Mutating a minibinder against the N-terminal domain of DsbD

The target, the thiol:disulfide interchange protein DsbD N-terminal domain-containing protein from Oceanicaulis: MRGNMVMSGSMSVRGGAAAVACAAAISAAAHAQPVNVEVVAPESVAPGTPFEIEVRVELERGWYLYAPTGVNAGQGLVETSVSMRDHEYAQFADARFPEPISFGAYDILTGEVVSLFQPVRFHPRTPSGDMLIRGMVEYQTCDGDTCLPPIEHPIRVLLRVED

The starting design, an 86-residue minibinder: QLSPEQGARLFKQVKEAVAKEIPQYAKKEIYFMPNMKNEKKAMYHFKDKETGEYEQVDAEFEGDVLKLKLKDGGKEKEIEVRREDQ

The predicted pose of the binder on its target:
């Protein structure tokens, strides 16, 4: 890990800041990193009815992702992307990304939460039952001084298809 | 401050130069990490596709020349790339 939380050493025991008070330490340790990813989806959907999987990328102040405009990838940067594994009953449209902003020669996504939306629809004749939708979000985060290695975060959504 | 077009050209030049000078890097995925606070500095990541391990390499501009310090058999090797449009 580069820069060891950017505040190198001065914060010493990052993972164990409140080790004696275990309950508080659990929450603090979970948020020590500059990025947190949450995947949100409905618990159930009807066949044929469109819905979206939301990928919420929570960023600490000063951190950003690279938008999927092609401008960044040509220069060797890893652009944010969502890819879905083929599914027998599901159809996937192109993911939607927030409006990028220009930052130097690059197009970035920033904000406290960067929300990506993956449109999904089960075929109208999909039988009722539990369905597992799998995919991945790939991204790289930087703060202008330090970049973390690219990460592939799994999307794994279990939901019920029912009328 | 390079345009996106100049940046893309430079990235291609770096890939080619590194692969030529140290052929084992031809098999690695290469990523560029700009420094937005100091335009003279940059970093490259080289990822081994089989192991997933990353090697971080500092780079620095001196005028129109980008310099990278890579390891070749444990020995440091400096690769220089001059911007074509300069």
């Amino acid at each position: 890990m580069r820069g060891n939380m950017v505040m190198s050493g001065s914060m010493s025991v990052r993972g164990g800041a409140a080790a004696v008070a275990c309950a508080a330490a659990i929450s603090a340790a979970a948020h020590a990193q500059p990025v947190n990813v949450e995947v949100v989806a409905p618990e159930s959907v009807a066949p044929g009815t469109p819905f979206e999987i939301e990928v919420r990328v929570e960023l600490e102040r000063g951190w950003y992702l690279y938008a999927p405009t092609g401008v960044n990838a040509g220069q060797g940067l890893v652009e944010t992307s969502v890819s879905m594994r083929d599914h027998e009953y599901a159809q996937f449209a192109d993911a939607r990304f927030p409006e990028p902003i220009s930052f130097g020669a690059y197009d970035i996504l920033t904000g406290e939460v960067v929300s990506l939306f993956q449109p999904v629809r089960f075929h109208p004749r999909t039988p009722s039952g539990d369905m597992l939708i799998r995919g991945m979000v790939e991204y790289q985060t930087c703060d202008g001084d330090t970049c973390l290695p690219p990460i592939e975060h799994p999307i794994r959504v279990l939901l019920r298809v029912e009328d | 401050q390079l345009s996106p077009e100049q940046g893309a050209r430079l990235f291609k030049q770096v890939k080619e130069a590194v692969a030529k000078e140290i052929p084992q890097y031809a098999k690695k995925e290469i990523y560029f990490m700009p420094n937005m606070k100091n335009e003279k500095k940059a970093m490259y990541h080289f990822k081994d596709k089989e192991t997933g391990e990353y090697e971080q390499v500092d780079a620095e501009f001196e005028g129109d020349v980008l310099k990278l310090k890579l390891k070749d058999g444990g020995k440091e090797k400096e690769i220089e790339v001059r911007r074509e449009d300069q």

The site was built mostly from target loops: a stretch from V71 to V78, a patch including F103 and Y106, and a run from D143 to P150, with Q140 nearby. The binder's first helix set P4 against target V71 and A105, and F11 against target Q75 and G76. Its first strand and the following loop, Y31 to K37, made most of the contacts, including backbone hydrogen bonds from F32 to target G76 and from M36 to target G144. Binder H45 and Y54 rested on the target's prolines at 149 and 150.

All structures and binding outcomes here came from computation, and none was measured. Each candidate was made from the best design so far and compared with it. Residues belong to the binder unless marked as the target's.

The first candidate, I22V, left computed binding about level and was not kept. Neither side chain at this loop position had steady contact with the target, so although the pose shifted, trimming one carbon removed no interaction.

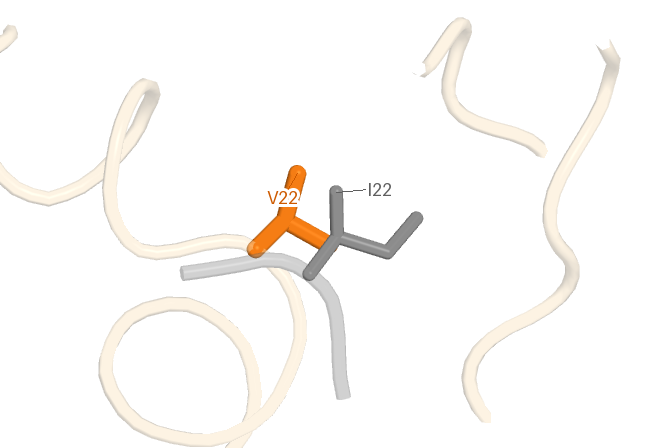
Close-up of I22V, with no target residue near enough to draw; in the close-ups, old side chains are gray, new ones orange and target residues blue. The close-ups each come from a single predicted structure, whose polar contacts are dashed; the text counts only contacts that most of the models share.

G7N+M33A+E76P was a better predicted binder and became the best design so far. G7, in the first helix, had only grazed target Q75, whereas asparagine packed against it and hydrogen bonded to both target Q75 and Y106. A33 kept methionine's contact with target C147 but gave up target Q140, and position 76 stayed off the interface. The new hydrogen bonds are a plausible cause, but the pose moved and no mutation was tested alone.

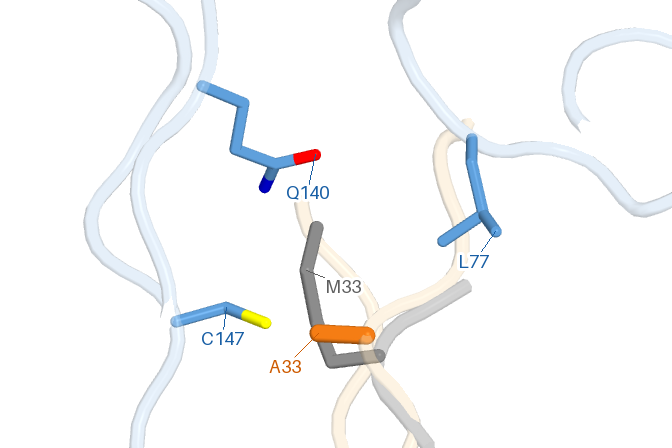
M33A beside target L77, Q140 and C147.

With S3T+M43Q, computed binding went up, and both mutations were carried forward. Position 3 brushed target Q75 and A105 before and after, while position 43, on the second strand, had no steady contact either way. Elsewhere, H45 gained packing on target C147 and N35 lost a hydrogen bond to the backbone of target D145. These contacts do not readily explain the gain.

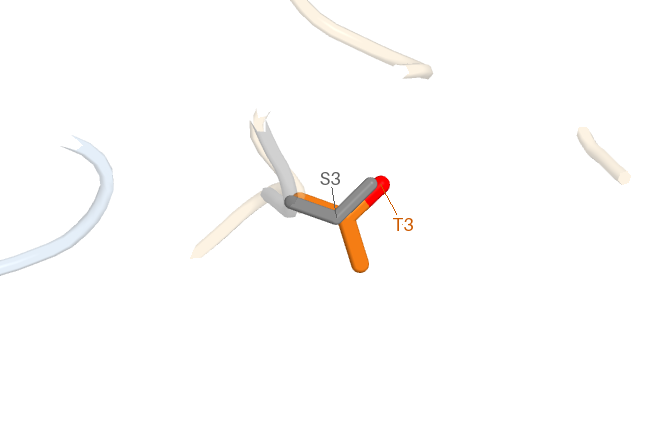
S3T with the old binder laid onto the new pose and no target residue close enough to draw.

F32M made little difference to computed binding and was set aside. Methionine preserved the backbone hydrogen bond and packing with target G76, while trading target L77 for Y106. Since that bond uses the main chain, one greasy side chain could apparently stand in for another.

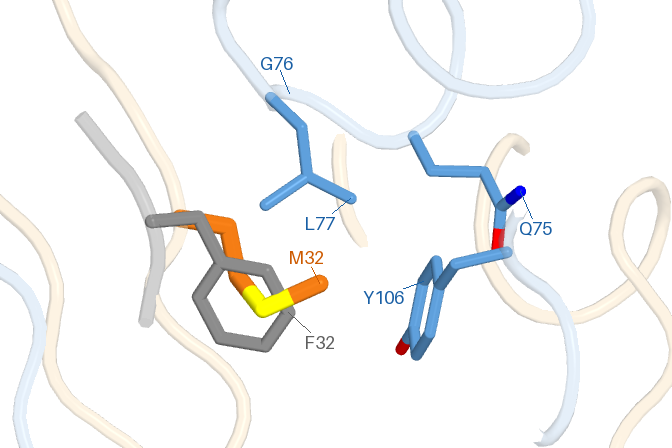
F32M with target Q75, G76, L77 and Y106.

N7Q+K47Y+Y54F sent computed binding sharply down. Glutamine, one carbon longer than asparagine, still packed on target Q75 but no longer hydrogen bonded to it. F54, lacking tyrosine's hydroxyl, held target P149 and lost P150. Position 47 went from no steady contact to skimming target R14, and the pose shifted. Either loss could have mattered, and all three mutations were dropped.

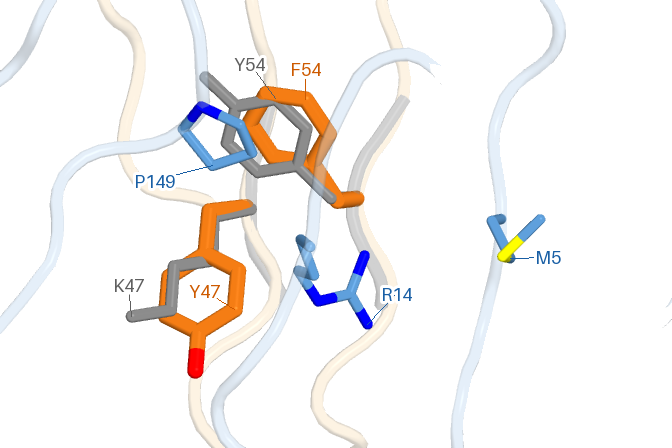
Y54F and K47Y with target M5, R14 and P149, the old binder laid onto the new pose.

A8F was computed to be roughly neutral. Alanine in this helix position had been just within reach of target G74 and Q75, and phenylalanine packed on G74. The ring fitted, but covering a glycine at the rim seemingly added little, so A8 stayed.

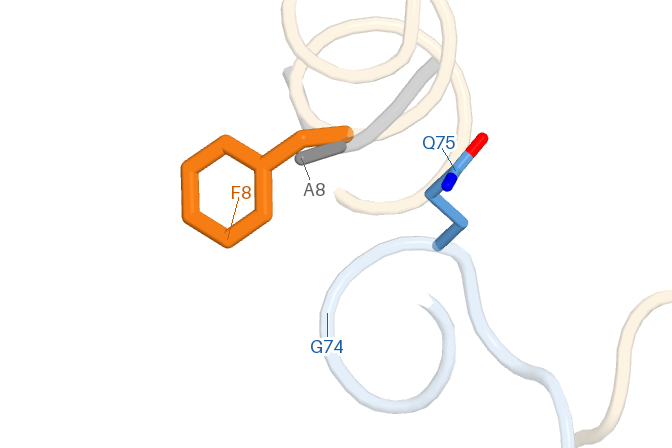
A8F next to target G74 and Q75.

P4H+K49I+T51V gave a poorer predicted binder and was discarded. Histidine kept proline's contact with target V71 but exchanged target A105 for Q75. The two loop mutations had no steady target contact before or after. Proline's compact, nonpolar ring may suit the valine and alanine better, though making the loop greasier could also have contributed.

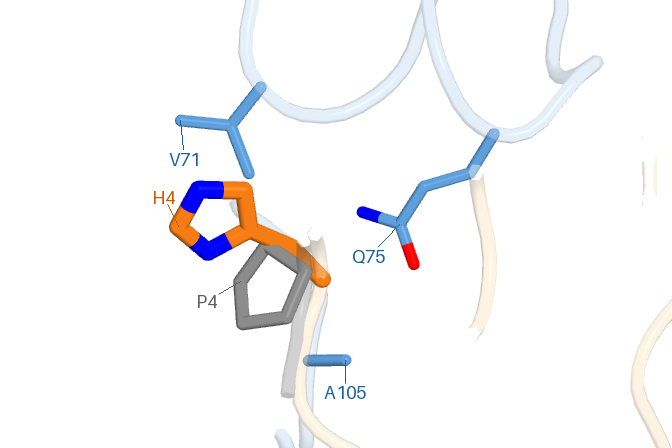
P4H among target V71, Q75 and A105.

Computed binding fell with F32M+N35S, which was not kept. M32 retained the backbone bond to target G76 and packed on target Q75, G76 and Y106. N35 had hydrogen bonded to target D145, but the shorter serine hardly reached target G144 or D145. New bonds from H45 and Y54 to the target's backbone at C147 and P150 did not compensate. Because F32M alone had been neutral, losing the asparagine is the likelier cause.

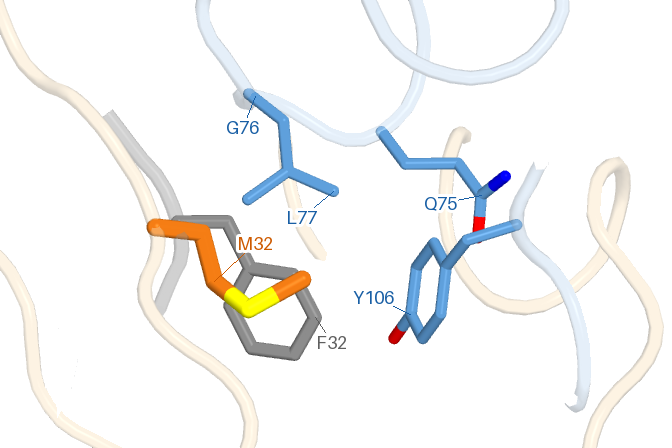
F32M in the F32M+N35S candidate, with target Q75, G76, L77 and Y106.

P4Q+P34I+Y54W was computed to be strongly unfavorable. Q4 kept target V71 and A105 and added Q75, and W54 still covered both target prolines. The clearest loss was at 34, where proline had packed on target L77 and Y106 and isoleucine only brushed Y106. Neighboring F32 also lost its packing on target G76 and L77. Despite new hydrogen bonds elsewhere, this suggests that the rigid proline helped seat the strand and loop. None of the three was retained.

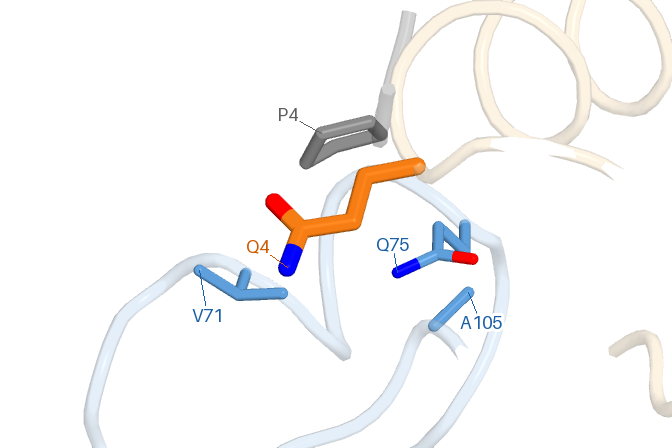
P4Q with target V71, Q75 and A105.

A8Y+A33K was a far poorer predicted binder and was dropped. It had no reliable pose, so its contacts could not be read. Position 8 had already accepted an aromatic ring, which casts more suspicion on K33. A long, charged side chain may fit badly where alanine had sat against target C147.

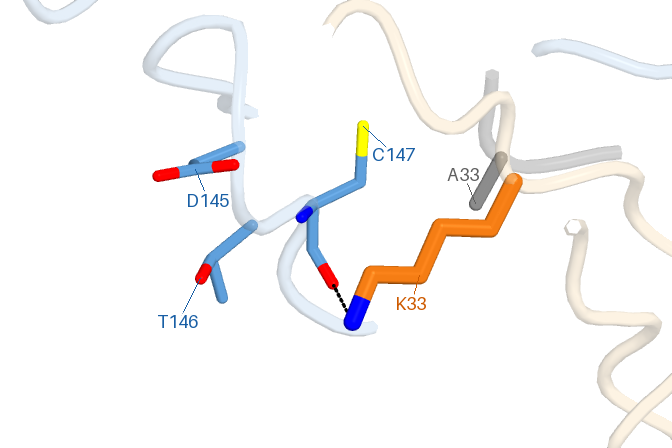
A33K near target D145, T146 and C147.

For F32A+M36L, computed binding was essentially unchanged, and the best design so far stood. A32 lost target L77 but kept its bond and packing with target G76, and its backbone also bonded to target Q140. Leucine reproduced methionine's packing on target F103, Y106 and G144, along with the backbone bond. H45 meanwhile gained contacts along target C147 to P149. In this combination, at least, the ring at 32 was dispensable.

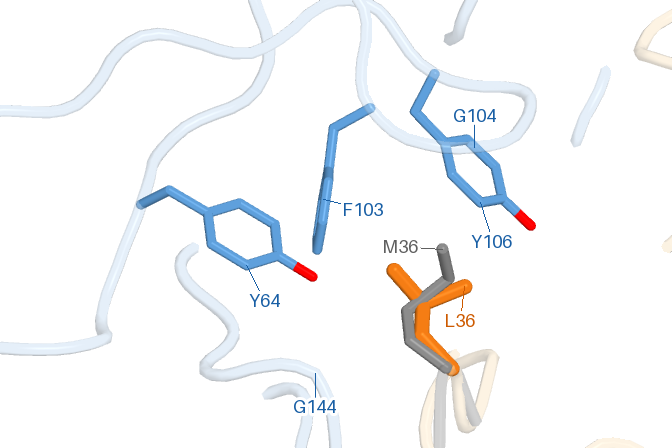
M36L among target Y64, F103, G104, Y106 and G144.

F32W+K37D+H45N lowered computed binding by a wide margin and went no further. W32 stayed bonded to target G76 but lost L77, and N45 packed on target P150 where histidine had touched C147. K37 had lain against target G144 and D145. Aspartate there made a backbone bond to G144 but put a negative charge close to D145. Repulsion is a reasonable explanation, although it was not isolated.

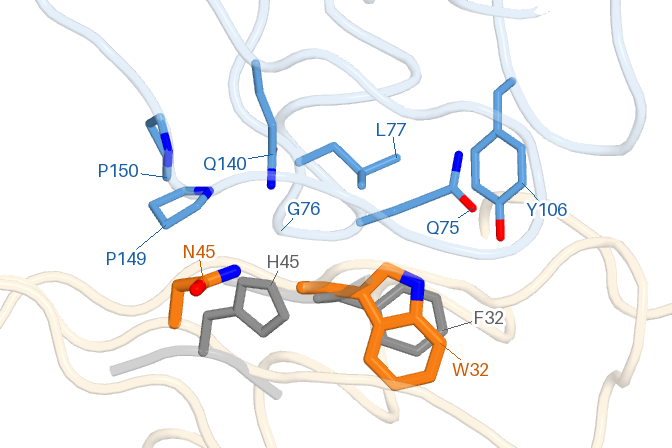
F32W and H45N with target Q75, G76, L77, Y106, Q140, P149 and P150.

F32R+M36L was computed to be unfavorable and was rejected. Arginine kept phenylalanine's contacts and added hydrogen bonds to target Y106 and the backbone of target Q75. L36 again matched methionine, and K47 gained a salt bridge with target E152. The contacts alone do not explain the decline. Since L36 had been tolerated alongside A32, the cost may have come from taking arginine's charge partly out of water.

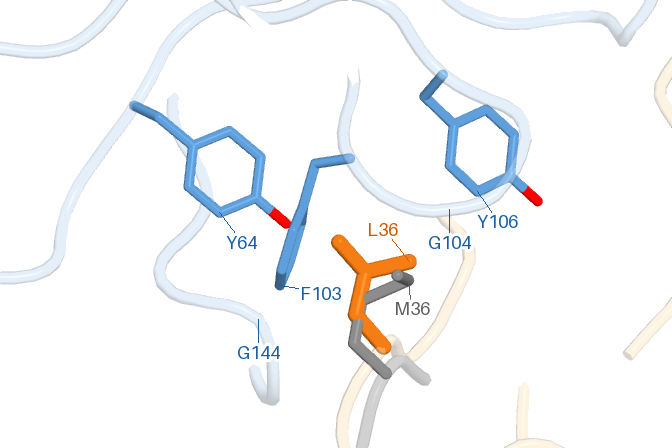
M36L in the F32R+M36L candidate, with target Y64, F103, G104, Y106 and G144.

Computed binding dropped steeply with F32Y+P34R, so neither was kept. Y32 held target G76 but not L77, while R34 lost target L77 and made only glancing contact with Y106. The pose shifted, and N35, Q43 and H45 picked up hydrogen bonds to the target's backbone. As with P34I, replacing the proline coincided with both positions leaving target L77, a loss that polar contacts elsewhere apparently could not offset.

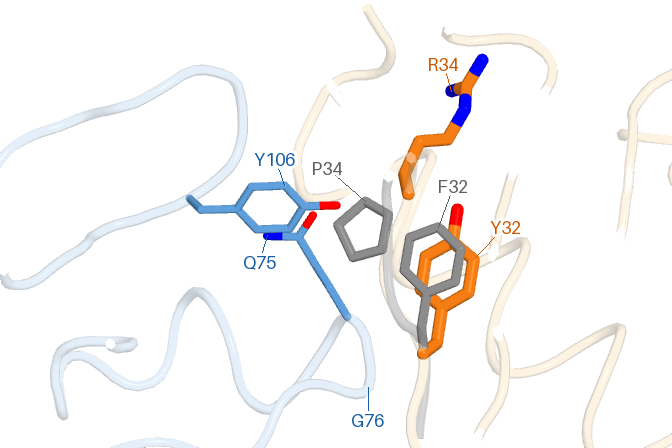
F32Y and P34R with target Q75, G76 and Y106, the old binder laid onto the new pose.

F11Y+M36F+K37L produced a much poorer predicted binder and was abandoned. Y11 packed on target Q75 and G76 just as phenylalanine had. F36 kept methionine's contacts and reached target Y64, while L37 touched target D145 but no longer G144. F32 also lost target L77. Crowding at 36 or the missing positive charge beside the target's aspartate might be responsible, but the contacts do not settle it.

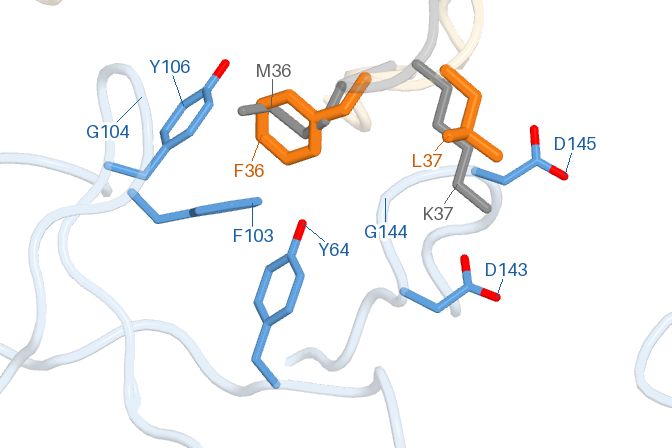
M36F and K37L with target Y64, F103, G104, Y106, D143, G144 and D145.

Y31I was computed to be favorable and became the best design so far. Tyrosine on the first strand had packed on target V78, and isoleucine packed on both target V78 and P150. F32 gained packing on target Q75 and a backbone hydrogen bond to target Q140, and P34 reached target C147, though H45 stopped packing there. This gain belonged to one mutation. The smaller, branched side chain probably fitted the nonpolar pair better and let the strand settle closer.

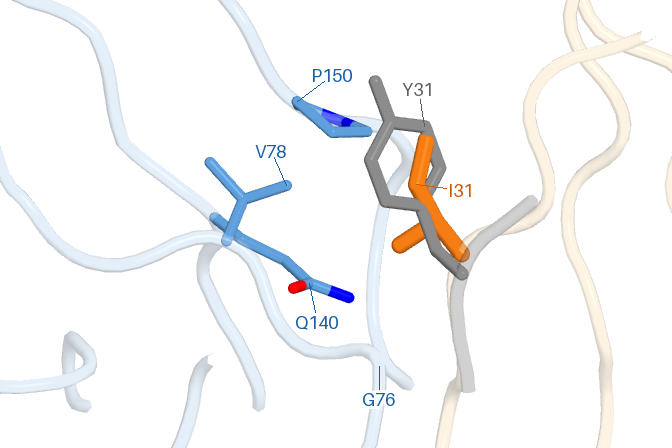
Y31I with target G76, V78, Q140 and P150.

With F32M+H45L+K49P, computed binding went down, and the mutations were not adopted. M32 kept its backbone bonds but swapped target Q75 and L77 for Y106. H45 had by now been bonding to the backbone of target C147 and packing on target L148 and P149. Leucine's side chain cannot hydrogen bond, and it only skimmed that loop. Position 49 stayed off the interface, while P34 and N35 lost contacts. Given the earlier neutrality of F32M, H45L is a natural suspect, though K49P cannot be excluded.

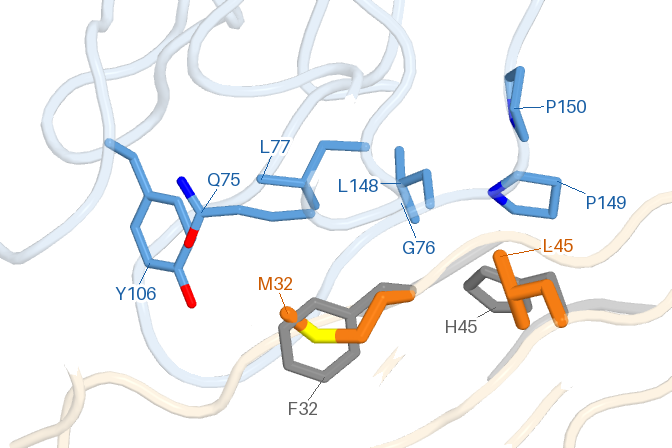
F32M and H45L with target Q75, G76, L77, Y106, L148, P149 and P150.

A8L neither raised nor lowered computed binding appreciably and was not kept. Leucine turned alanine's faint contact with target G74 into packing, while P34 lost target C147. As with phenylalanine, extra bulk here seemed to buy nothing.

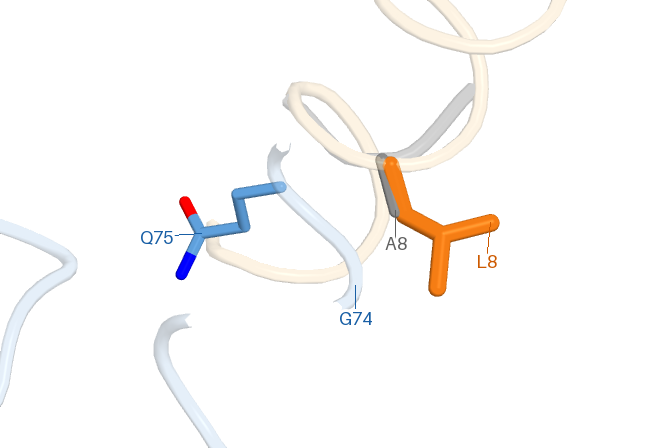
A8L beside target G74 and Q75.

The best design overall carried S3T+G7N+Y31I+M33A+M43Q+E76P. It was a far better predicted binder than the start, with a confidently modelled interface.

Its sequence: QLTPEQNARLFKQVKEAVAKEIPQYAKKEIIFAPNMKNEKKAQYHFKDKETGEYEQVDAEFEGDVLKLKLKDGGKPKEIEVRREDQ

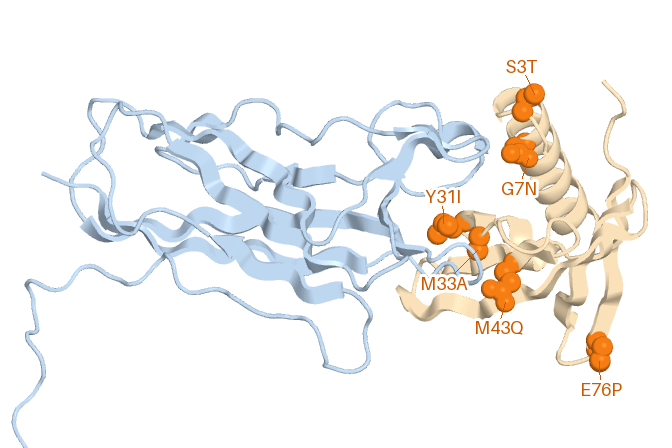
The whole final complex, with the target pale blue, the binder pale orange and side chains that differ from the start as orange spheres.

For this target, the predictions favor a binder whose residues 31 to 37 lie close along the site, anchored by backbone hydrogen bonds to target G76 and G144. The clearest side-chain preference was isoleucine over tyrosine at 31, against target V78 and P150. Position 32 accepted phenylalanine or methionine, and alanine when paired with L36. The remaining preferences are inferred from combined mutations: a small residue at 33, proline at 34 on target L77 and Y106, asparagine at 35 and lysine at 37 beside target D145, and methionine or leucine at 36 on target F103 and Y106.

Around that core, the predictions favor P4 on target V71 and A105, N7 bonding to target Q75, F11 on target Q75 and G76, and H45 and Y54 along target C147 to P150. They argue against replacing P34, placing long positive side chains at 32 or 33, or putting an acid next to target D145. Extra bulk at 8 brought no computed benefit, and extra hydrogen bonds did not by themselves make a better predicted binder.